Q: The target is a PqqD family protein from Lysobacter: MNADDSVRKADGVRWRPVPQAECLMVFSPHSGRIHWLALDTWLLFELCDGRNVDAVARGYAELAGDKLGGGDARARAERGLASLLGSRLIEAAPA

The starting antibody Fv, numbered sequentially along each chain, is: VH: EVKLLESGPGLVAPSESLSITCTISGFSVTEAFISWIRQPPGKGLEWLGVILFKGNTGFNSLFKSRLSITRDNSKSQVFLEMDSLQTDDTAMYYCAKLWSEEPLFYWGQGTSVTVSS VL: EIVMTQSPKFMSTSIGDRVNITCKATQNIGWWLTWYQQKPGQSPQALIFLADYRLTGVPARFTGSGSGTDFTLTINNVKSEDLADYFCLQDYEYPYTFGSGTKLEIK

Computed backbone of the complex, before any changes:
């Protein structure tokens, strides 16, 4: 996954917030499973709207993680995006 | 293997309190949403409330003033408490795992509660 | 709260028939609707979730359709073991609310 790749929510996934649990519930037809996204991963999922990976990492760092420094926040964003991609909740495409 | 088992008093006098225990095995009680649902004889189902991953709760507003839902993580038990029972609170009471990872939906067998003098 | 209006209340049918059961919501719930079967003396069993996704082990003759406010459960080629009560459930927002149920009888 390259910094210029675009990322978006995978085709056919369905989701809704459960604010009382501080989680997002996501159903994927590709996995046939429910995925519960904690606040960090939920934020990354929200940011996957067709913008590139670099833009996602910047948005995440601004909203979630400035206390750890930009480098730490970026690494967390990239790991979270990889997890979302591996779970087939997002798709990536070359620029 | 998932199991939910309700245990309650069977018979309760009017104006008294109800306490039902849901004993859970096969999954962690903190990794599921556990709902309480009841079914009066010959009638439809009524959702009473839920306890969430972190132990916070949500209630049906019709019952909110009379209900408490708590849990004991070490015993894998969820508790329903209901005050000021009336005869129309007679029902089968279920605990259910709804919208959690496998299985997505699982209901206990239910426990019958009769409110009668 | 979201009210689910289910119809019919009662249905008498013959083996091999097609049955349609409908639920209407008082507001848009997207596709957050689950269909349940309750056989006599048993707890409810989920058949279909997200309006049209069949749970593992549920026969293919059960299908769900609809979104928004109008939803249908269809039972094709009804069998004697389909004698049960059927309920819809909106699981869009708390409090979750059920339809009043449909009792299916086999002639």
């Amino acid at each position: 996954m390259n910094a210029d790749d675009s990322v978006r929510k995978a085709d056919g996934v369905r989701w809704r917030p459960v604010p009382q649990a501080e989680c997002l519930m996501v159903f994927s037809p590709h996995s046939g499973r429910i995925h519960w996204l904690a606040l960090d991963t939920w934020l990354l999922f929200e940011l996957c709207d067709g913008r590139n990976v670099d833009a996602v990492a910047r948005g995440y760092a601004e909203l979630a993680g400035d206390k750890l420094g930009g480098g730490d926040a970026r690494a967390r964003a990239e790991r979270g995006l990889a997890s979302l991609l591996g779970s087939r909740l997002i798709e990536a495409a070359p620029a | 293997e998932v199991k939910l088992l309700e245990s309650g008093p069977g018979l309760v006098a009017p104006s008294e309190s109800l306490s039902i225990t849901c004993t859970i095995s096969g999954f962690s009680v903190t990794e599921a949403f556990i709902s309480w649902i009841r079914q009066p004889p010959g009638k439809g189902l009524e959702w009473l409330g839920v306890i969430l991953f972190k132990g916070n709760t949500g209630f049906n507003s019709l019952f909110k003033s009379r209900l408490s839902i708590t849990r004991d993580n070490s015993k894998s038990q969820v508790f329903l408490e209901m005050d000021s029972l009336q005869t129309d609170d007679t029902a089968m009471y279920y605990c259910a795992k709804l919208w959690s990872e496998e299985p997505l939906f699982y209901w206990g067998q239910g426990t019958s509660v009769t409110v009668s003098s | 709260e979201i009210v689910m209006t289910q119809s019919p209340k009662f249905m008498s049918t013959s083996i091999g028939d097609r049955v349609n059961i409908t639920c209407k919501a008082t507001q848009n719930i997207g596709w957050w609707l689950t269909w349940y079967q309750q056989k006599p003396g048993q707890s409810p069993q989920a058949l279909i979730f997200l309006a049209d996704y069949r749970l593992t082990g549920v026969p293919a003759r059960f299908t769900g359709s609809g979104s928004g406010t109008d939803f249908t459960l269809t039972i094709n080629n009804v069998k004697s073991e389909d004698l049960a009560d059927y309920f819809c459930l909106q699981d869009y927002e708390y409090p979750y609310t059920f339809g009043s149920g449909t009792k299916l009888e086999i002639k």

A: Every structure and change in binding described here is a computed prediction, not a measurement.

Q: Light-chain Leu50 rests against target Arg14 and Phe27, and its backbone hydrogen-bonds to that arginine. What does Leu50Phe do to affinity?

A: It leaves predicted affinity about where it is, so the parent sequence stays. Phenylalanine keeps the same contacts, suggesting that this position can accommodate a larger hydrophobic group without profiting from it.

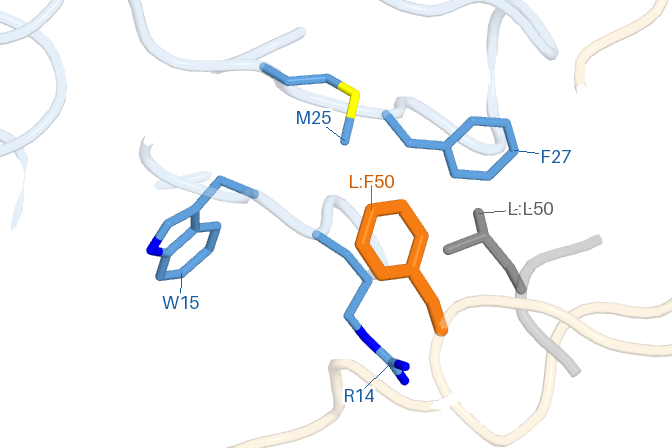
Light-chain Leu50Phe beside target Arg14, Trp15, Met25 and Phe27, with the old side chain gray, the new one orange and target residues blue. These views use one predicted model apiece and draw its polar contacts as dashes; the description keeps to bonds found in a majority of the models.

Q: Heavy-chain Ser100 grazes target Trp36, heavy-chain Glu101 forms a salt bridge with target Arg33, and the light-chain Asp91 backbone bonds to target Arg16. Does heavy-chain Ser100Gln/Glu101Leu with light-chain Asp91Val outperform the parent sequence?

A: No, it is predicted to underperform badly and is dropped. No reliable binding pose emerges. Removing acidic groups near target arginines may be costly, though no swap can be blamed individually.

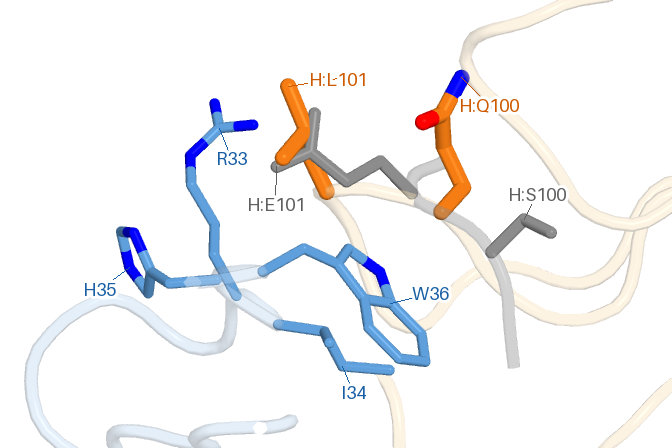
Heavy-chain Ser100Gln/Glu101Leu with target Arg33, Ile34, His35 and Trp36.

Q: Light-chain Tyr92 bonds through its backbone to target Arg16, while light-chain Tyr94 just reaches target Gln20. Tyr92Trp/Tyr94Phe: keep or toss?

A: Keep; predicted binding improves. Light-chain Trp92 retains the bond and also lies against target Arg16, while light-chain Phe94 brushes target Val18 and Gln20. A broad ring suits arginine's flat, charged end, but removing the hydroxyl at position 94 could matter as much.

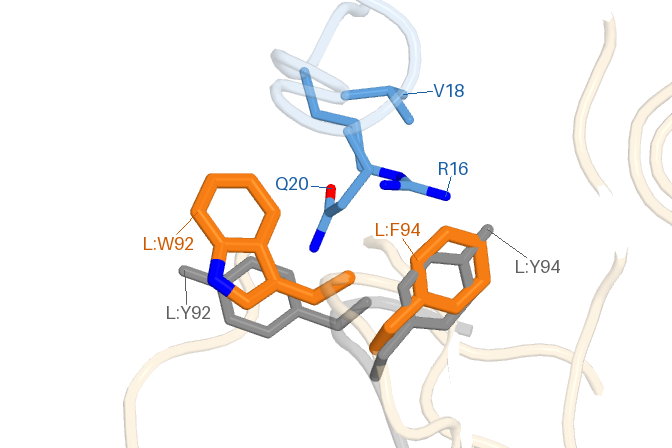
Light-chain Tyr92Trp/Tyr94Phe with target Arg16, Val18 and Gln20.

Q: Heavy-chain Phe33 sits against target Val18, Ala21 and Trp36. Light-chain Tyr53 meets target Phe27, and light-chain Asp91 bonds to target Arg16. Tell me whether heavy-chain Phe33Gln with light-chain Tyr53Lys/Asp91Glu affects binding.

A: It seems to: modelled binding weakens sharply, and the swaps are discarded. The antibody cannot be placed with confidence. Polar replacements probably cover hydrophobic patches less well than rings do, and the longer acid may also fit poorly.

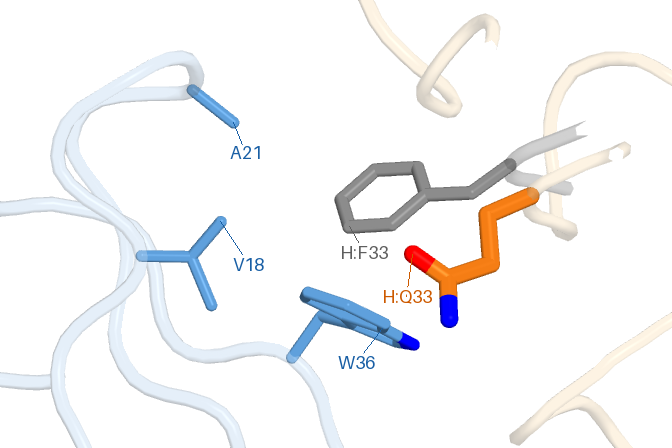
Heavy-chain Phe33Gln with target Val18, Ala21 and Trp36.

Q: Heavy-chain Leu52 touches target Gln20 and Ala21, and light-chain Leu50 contacts target Arg14 and Phe27. How does heavy-chain Leu52Phe with light-chain Leu50Lys fare against the parent sequence?

A: It fares far worse in the prediction and is set aside. With no dependable pose, the reasons are guesses: the ring may crowd the target's helix, or lysine may bring charge to a hydrophobic spot.

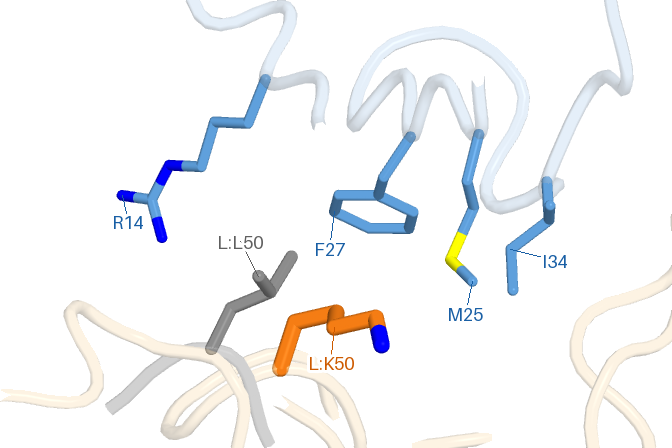
Light-chain Leu50Lys with target Arg14, Met25, Phe27 and Ile34.

Q: Heavy-chain Gly58 and Leu98 have no lasting target contact, while light-chain Tyr53 leans on target Phe27. Does heavy-chain Gly58Ala/Leu98Phe with light-chain Tyr53Phe make a weaker binder?

A: No, a stronger one by prediction, and it becomes the parent sequence. Light-chain Phe53 meets target Arg14, Phe27 and Pro29, and heavy-chain Trp99 settles against target Trp36, although light-chain Asp91 and Tyr96 lose their bonds to target Arg16. The less polar ring may suit its patch better. The heavy-chain replacements stay off the target but could help by shaping the loops.

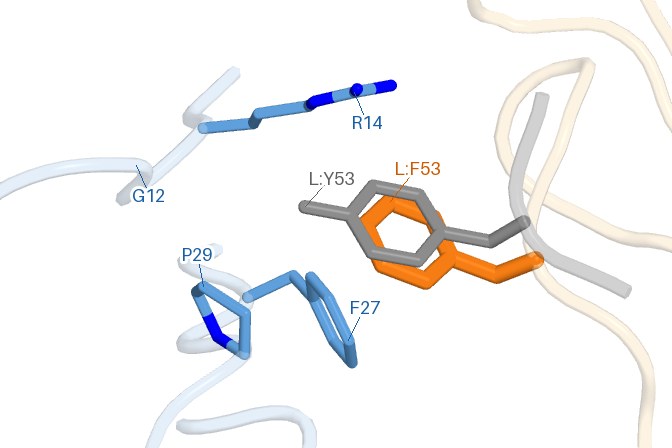
Light-chain Tyr53Phe with target Gly12, Arg14, Phe27 and Pro29.

Q: Heavy-chain Phe33 covers target Val18, Ala21 and Trp36, and heavy-chain Asn56 bonds to the target's Gln20 backbone. Light-chain Trp32 spans target Trp15, Arg16 and Met25. What does heavy-chain Phe33Tyr/Asn56Gly with light-chain Trp32Ser do to affinity?

A: It reduces predicted affinity, so the parent sequence stands. The tyrosine holds only target Val18, glycine loses the hydrogen bond, and serine merely skims target Arg16. The combined loss of coverage and bonding is the likely cause.

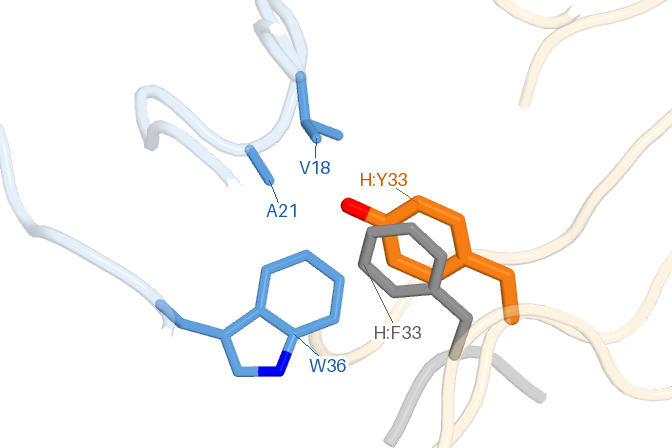
Heavy-chain Phe33Tyr with target Val18, Ala21 and Trp36.

Q: Heavy-chain Trp99 contacts target Met25, Ile34 and Trp36, and light-chain Phe49, in the framework, touches target Phe27. Does heavy-chain Trp99Leu with light-chain Phe49Ser outperform the parent sequence?

A: No, they are predicted to perform alike, and neither swap is kept. Leucine still covers target Met25 and Ile34 and retains the bond from its own backbone to target Trp36. Serine loses contact, and the salt bridge to target Arg33 disappears. Leucine may do much of tryptophan's job, with new contacts elsewhere to target Gly32 and Arg33 perhaps offsetting the losses.

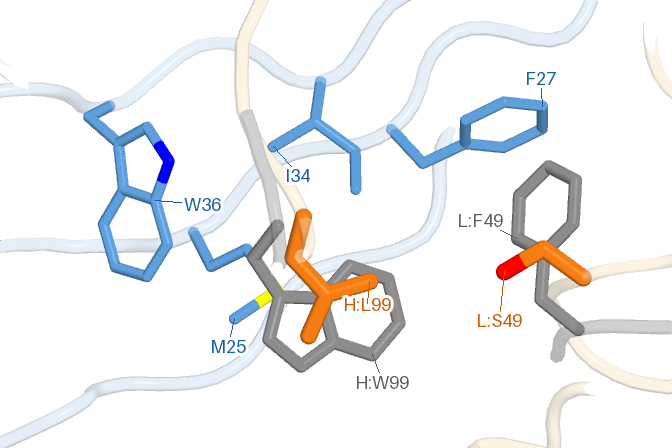
Heavy-chain Trp99Leu and light-chain Phe49Ser with target Met25, Phe27, Ile34 and Trp36.

Q: Heavy-chain Phe53 meets target Cys23 and Trp36, light-chain Leu50 meets target Arg14 and Phe27, and light-chain Phe94 meets target Gln20. Heavy-chain Phe53Met with light-chain Leu50Tyr/Phe94Lys: keep or toss?

A: Toss; computed binding worsens greatly, leaving no trustworthy pose to inspect. Trading rigid rings for flexible chains may loosen the fit, and tyrosine adds a hydroxyl beside a hydrophobic patch, but this trial cannot separate those effects.

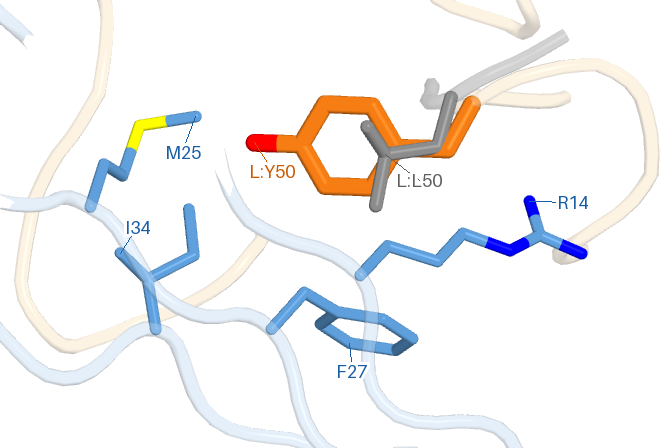
Light-chain Leu50Tyr with target Arg14, Met25, Phe27 and Ile34.

Q: Heavy-chain Leu104 touches target Ile34, and light-chain Trp92 both lies against target Arg16 and bonds to it. Tell me whether heavy-chain Leu104Ile with light-chain Trp92Tyr affects binding.

A: It seems to: predicted binding improves, and both swaps carry forward. The restored tyrosine keeps tryptophan's contacts, while isoleucine makes no consistent contact here. Heavy-chain Ser100 takes over the backbone bond to target Trp36 from heavy-chain Trp99, heavy-chain Glu101 pairs backbones with target Ile34, and light-chain Asp91 regains its bond to target Arg16. The heavy-chain loop may now align better with the target's strand.

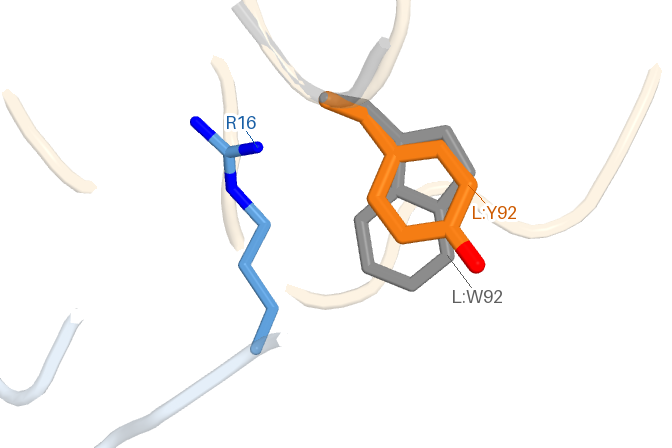
Light-chain Trp92Tyr with target Arg16.

Q: Light-chain Trp31 lies against target Arg14, and light-chain Phe49 against target Phe27. How does Trp31Phe/Phe49Arg fare?

A: It is predicted to fare much worse and is rejected. Phenylalanine still meets target Arg14, but the new arginine finds no stable partner on the target. Since serine at light-chain 49 is tolerated in another combination, losing that ring seems an incomplete explanation. Added positive charge near an arginine-rich surface, or the smaller ring at 31, may be responsible.

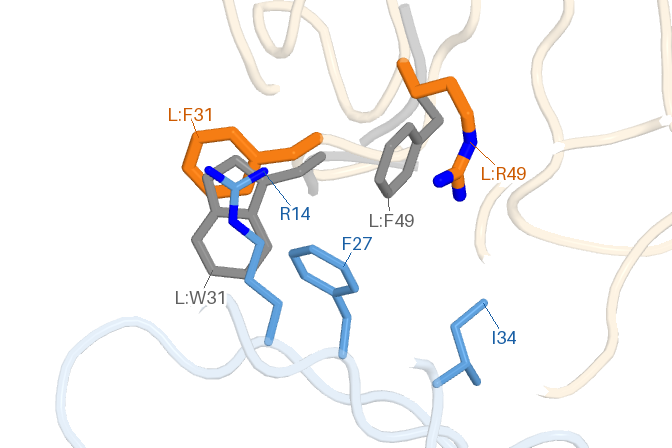
Light-chain Trp31Phe/Phe49Arg with target Arg14, Phe27 and Ile34.

Q: Heavy-chain Asn56 and light-chain Phe94 both engage target Gln20, while light-chain Trp31 covers target Arg14. Does heavy-chain Asn56Ser with light-chain Trp31Gly/Phe94Ile make a weaker binder?

A: Yes, weaker as modelled, so it is not adopted. Isoleucine maintains contact with target Gln20, but serine only grazes it, without the hydrogen bond, and glycine lets go of target Arg14. The shortened side chains probably cannot reach their partners.

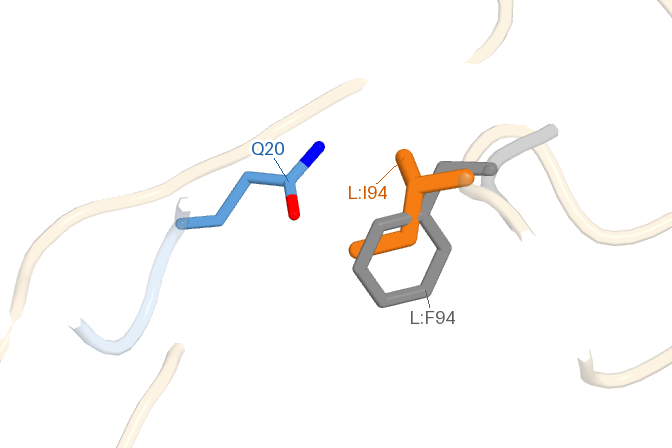
Light-chain Phe94Ile with target Gln20.

Q: Heavy-chain Ser100 now bonds through its backbone to target Trp36. What does Ser100Asn do to affinity?

A: It lowers predicted affinity, so serine stays. The bond survives, and the contacts do not explain the decline. A larger side chain may simply suit this loop less well.

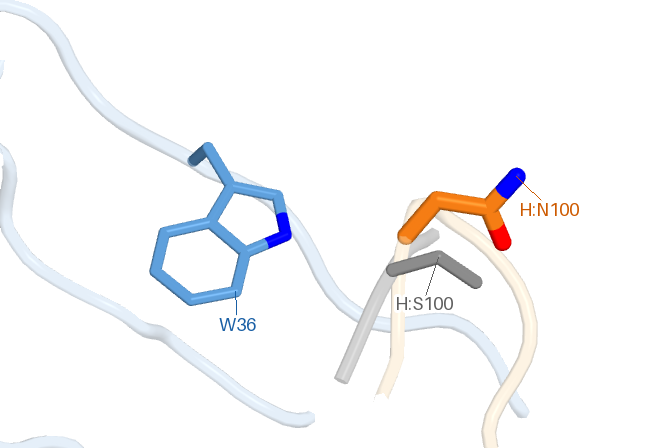
Heavy-chain Ser100Asn with target Trp36.

Q: Light-chain Asp91 offers a backbone hydrogen bond to target Arg16. Does Asp91Gly outperform the parent sequence?

A: No, it underperforms by a wide predicted margin and is dropped. Glycine loses the contact, and heavy-chain Ser100 loses its bond to target Trp36, although heavy-chain Lys54 gains a salt bridge to target Glu22. Glycine has the same backbone bonding groups, so aspartate's side chain may serve to shape the loop or supply negative charge near the arginine.

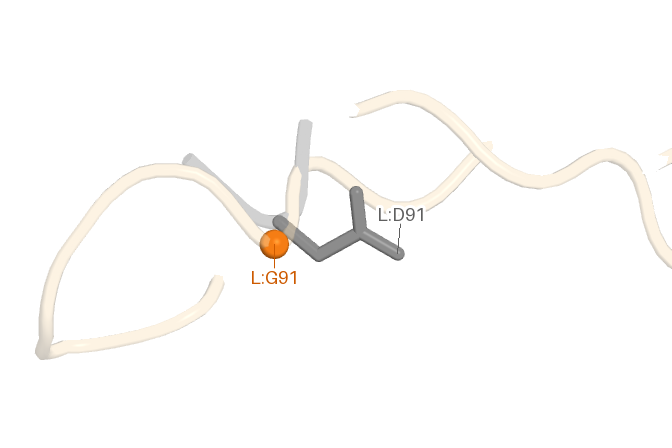
Light-chain Asp91Gly, with no target residue near enough to be drawn.

Q: Light-chain Asp52 forms a salt bridge with target Arg14, and light-chain Tyr92 both covers and bonds to target Arg16. Asp52Pro/Tyr92Val: keep or toss?

A: Toss; binding is expected to worsen. Proline scarcely reaches target Arg14, and valine keeps only the backbone bond to target Arg16. A looser hold on these arginines plausibly outweighs the salt bridge that again appears between heavy-chain Lys54 and target Glu22.

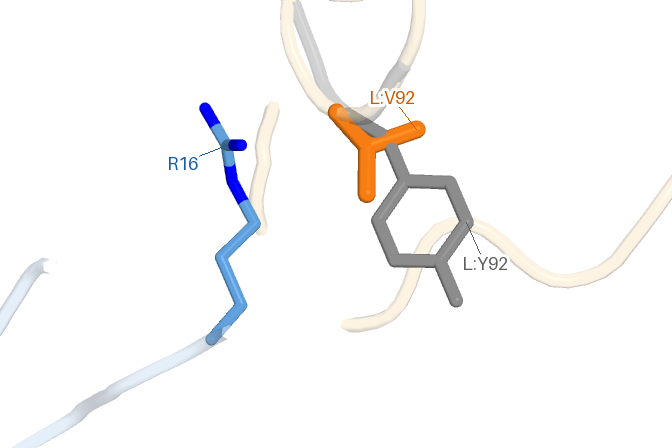
Light-chain Tyr92Val with target Arg16.

Q: Light-chain Leu50 still rests on target Phe27 and bonds to target Arg14. Tell me whether Leu50Val affects binding.

A: It seems to: computed binding improves, and valine is kept. Its own contacts match leucine's. Elsewhere, heavy-chain Phe53 reaches target Ala21, heavy-chain Lys54 pairs with target Glu22, and the bond to target Trp36 returns to heavy-chain Trp99. The backbone pairing with target Ile34 lapses, as does light-chain Phe53's contact with target Arg14. The compact side chain may let the whole antibody settle more favorably.

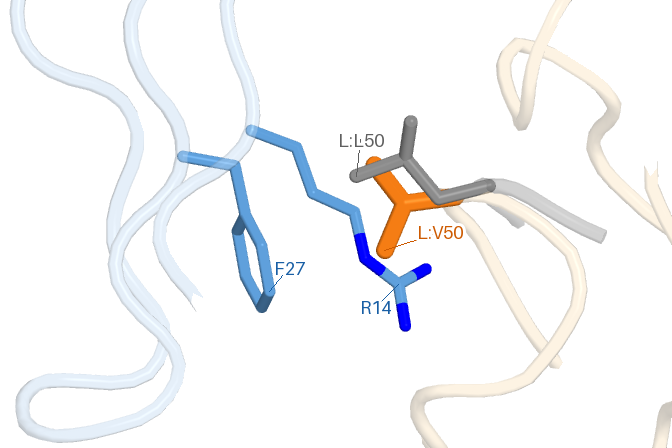
Light-chain Leu50Val with target Arg14 and Phe27.

Q: Which design comes out best overall?

A: The one carrying heavy-chain Gly58Ala/Leu98Phe/Leu104Ile and light-chain Leu50Val/Tyr53Phe/Tyr94Phe. It is predicted to bind far better than the start, with a confidently modelled interface. Its sequence is: VH: EVKLLESGPGLVAPSESLSITCTISGFSVTEAFISWIRQPPGKGLEWLGVILFKGNTAFNSLFKSRLSITRDNSKSQVFLEMDSLQTDDTAMYYCAKFWSEEPIFYWGQGTSVTVSS VL: EIVMTQSPKFMSTSIGDRVNITCKATQNIGWWLTWYQQKPGQSPQALIFVADFRLTGVPARFTGSGSGTDFTLTINNVKSEDLADYFCLQDYEFPYTFGSGTKLEIK

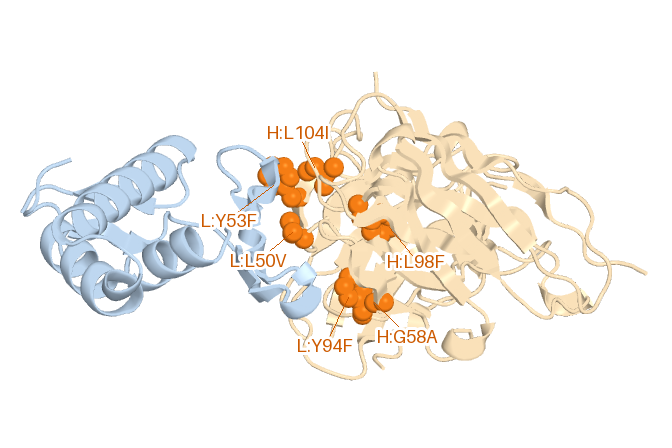
The whole final complex, with the target pale blue, the binder pale orange and side chains that differ from the start as orange spheres.

Q: What does this target want from a binder?

A: The predictions favor rings and acids around target Arg14 and Arg16, supplied by light-chain Trp31, Trp32, Tyr92, Asp52 and Asp91. The evidence is most direct for Asp91, whose replacement by glycine is very costly on its own. Around target Phe27, they favor hydrophobic side chains: a compact valine at light-chain 50 and, less certainly, phenylalanine at light-chain 53.

On the heavy chain, the favored design puts Phe33 and Phe53 against target Ala21 and Trp36, and Trp99 and Ile104 against target Ile34, though leucine appears workable at 99. Target Gln20 is held by heavy-chain Leu52 and Asn56 and light-chain Phe94.

The predictions argue against asparagine in place of heavy-chain Ser100. Judging only from combined swaps, they also discourage positive charge at light-chain 49, 50, 53 or 94, tiny residues at light-chain 31 or 32, and added polarity at heavy-chain 33.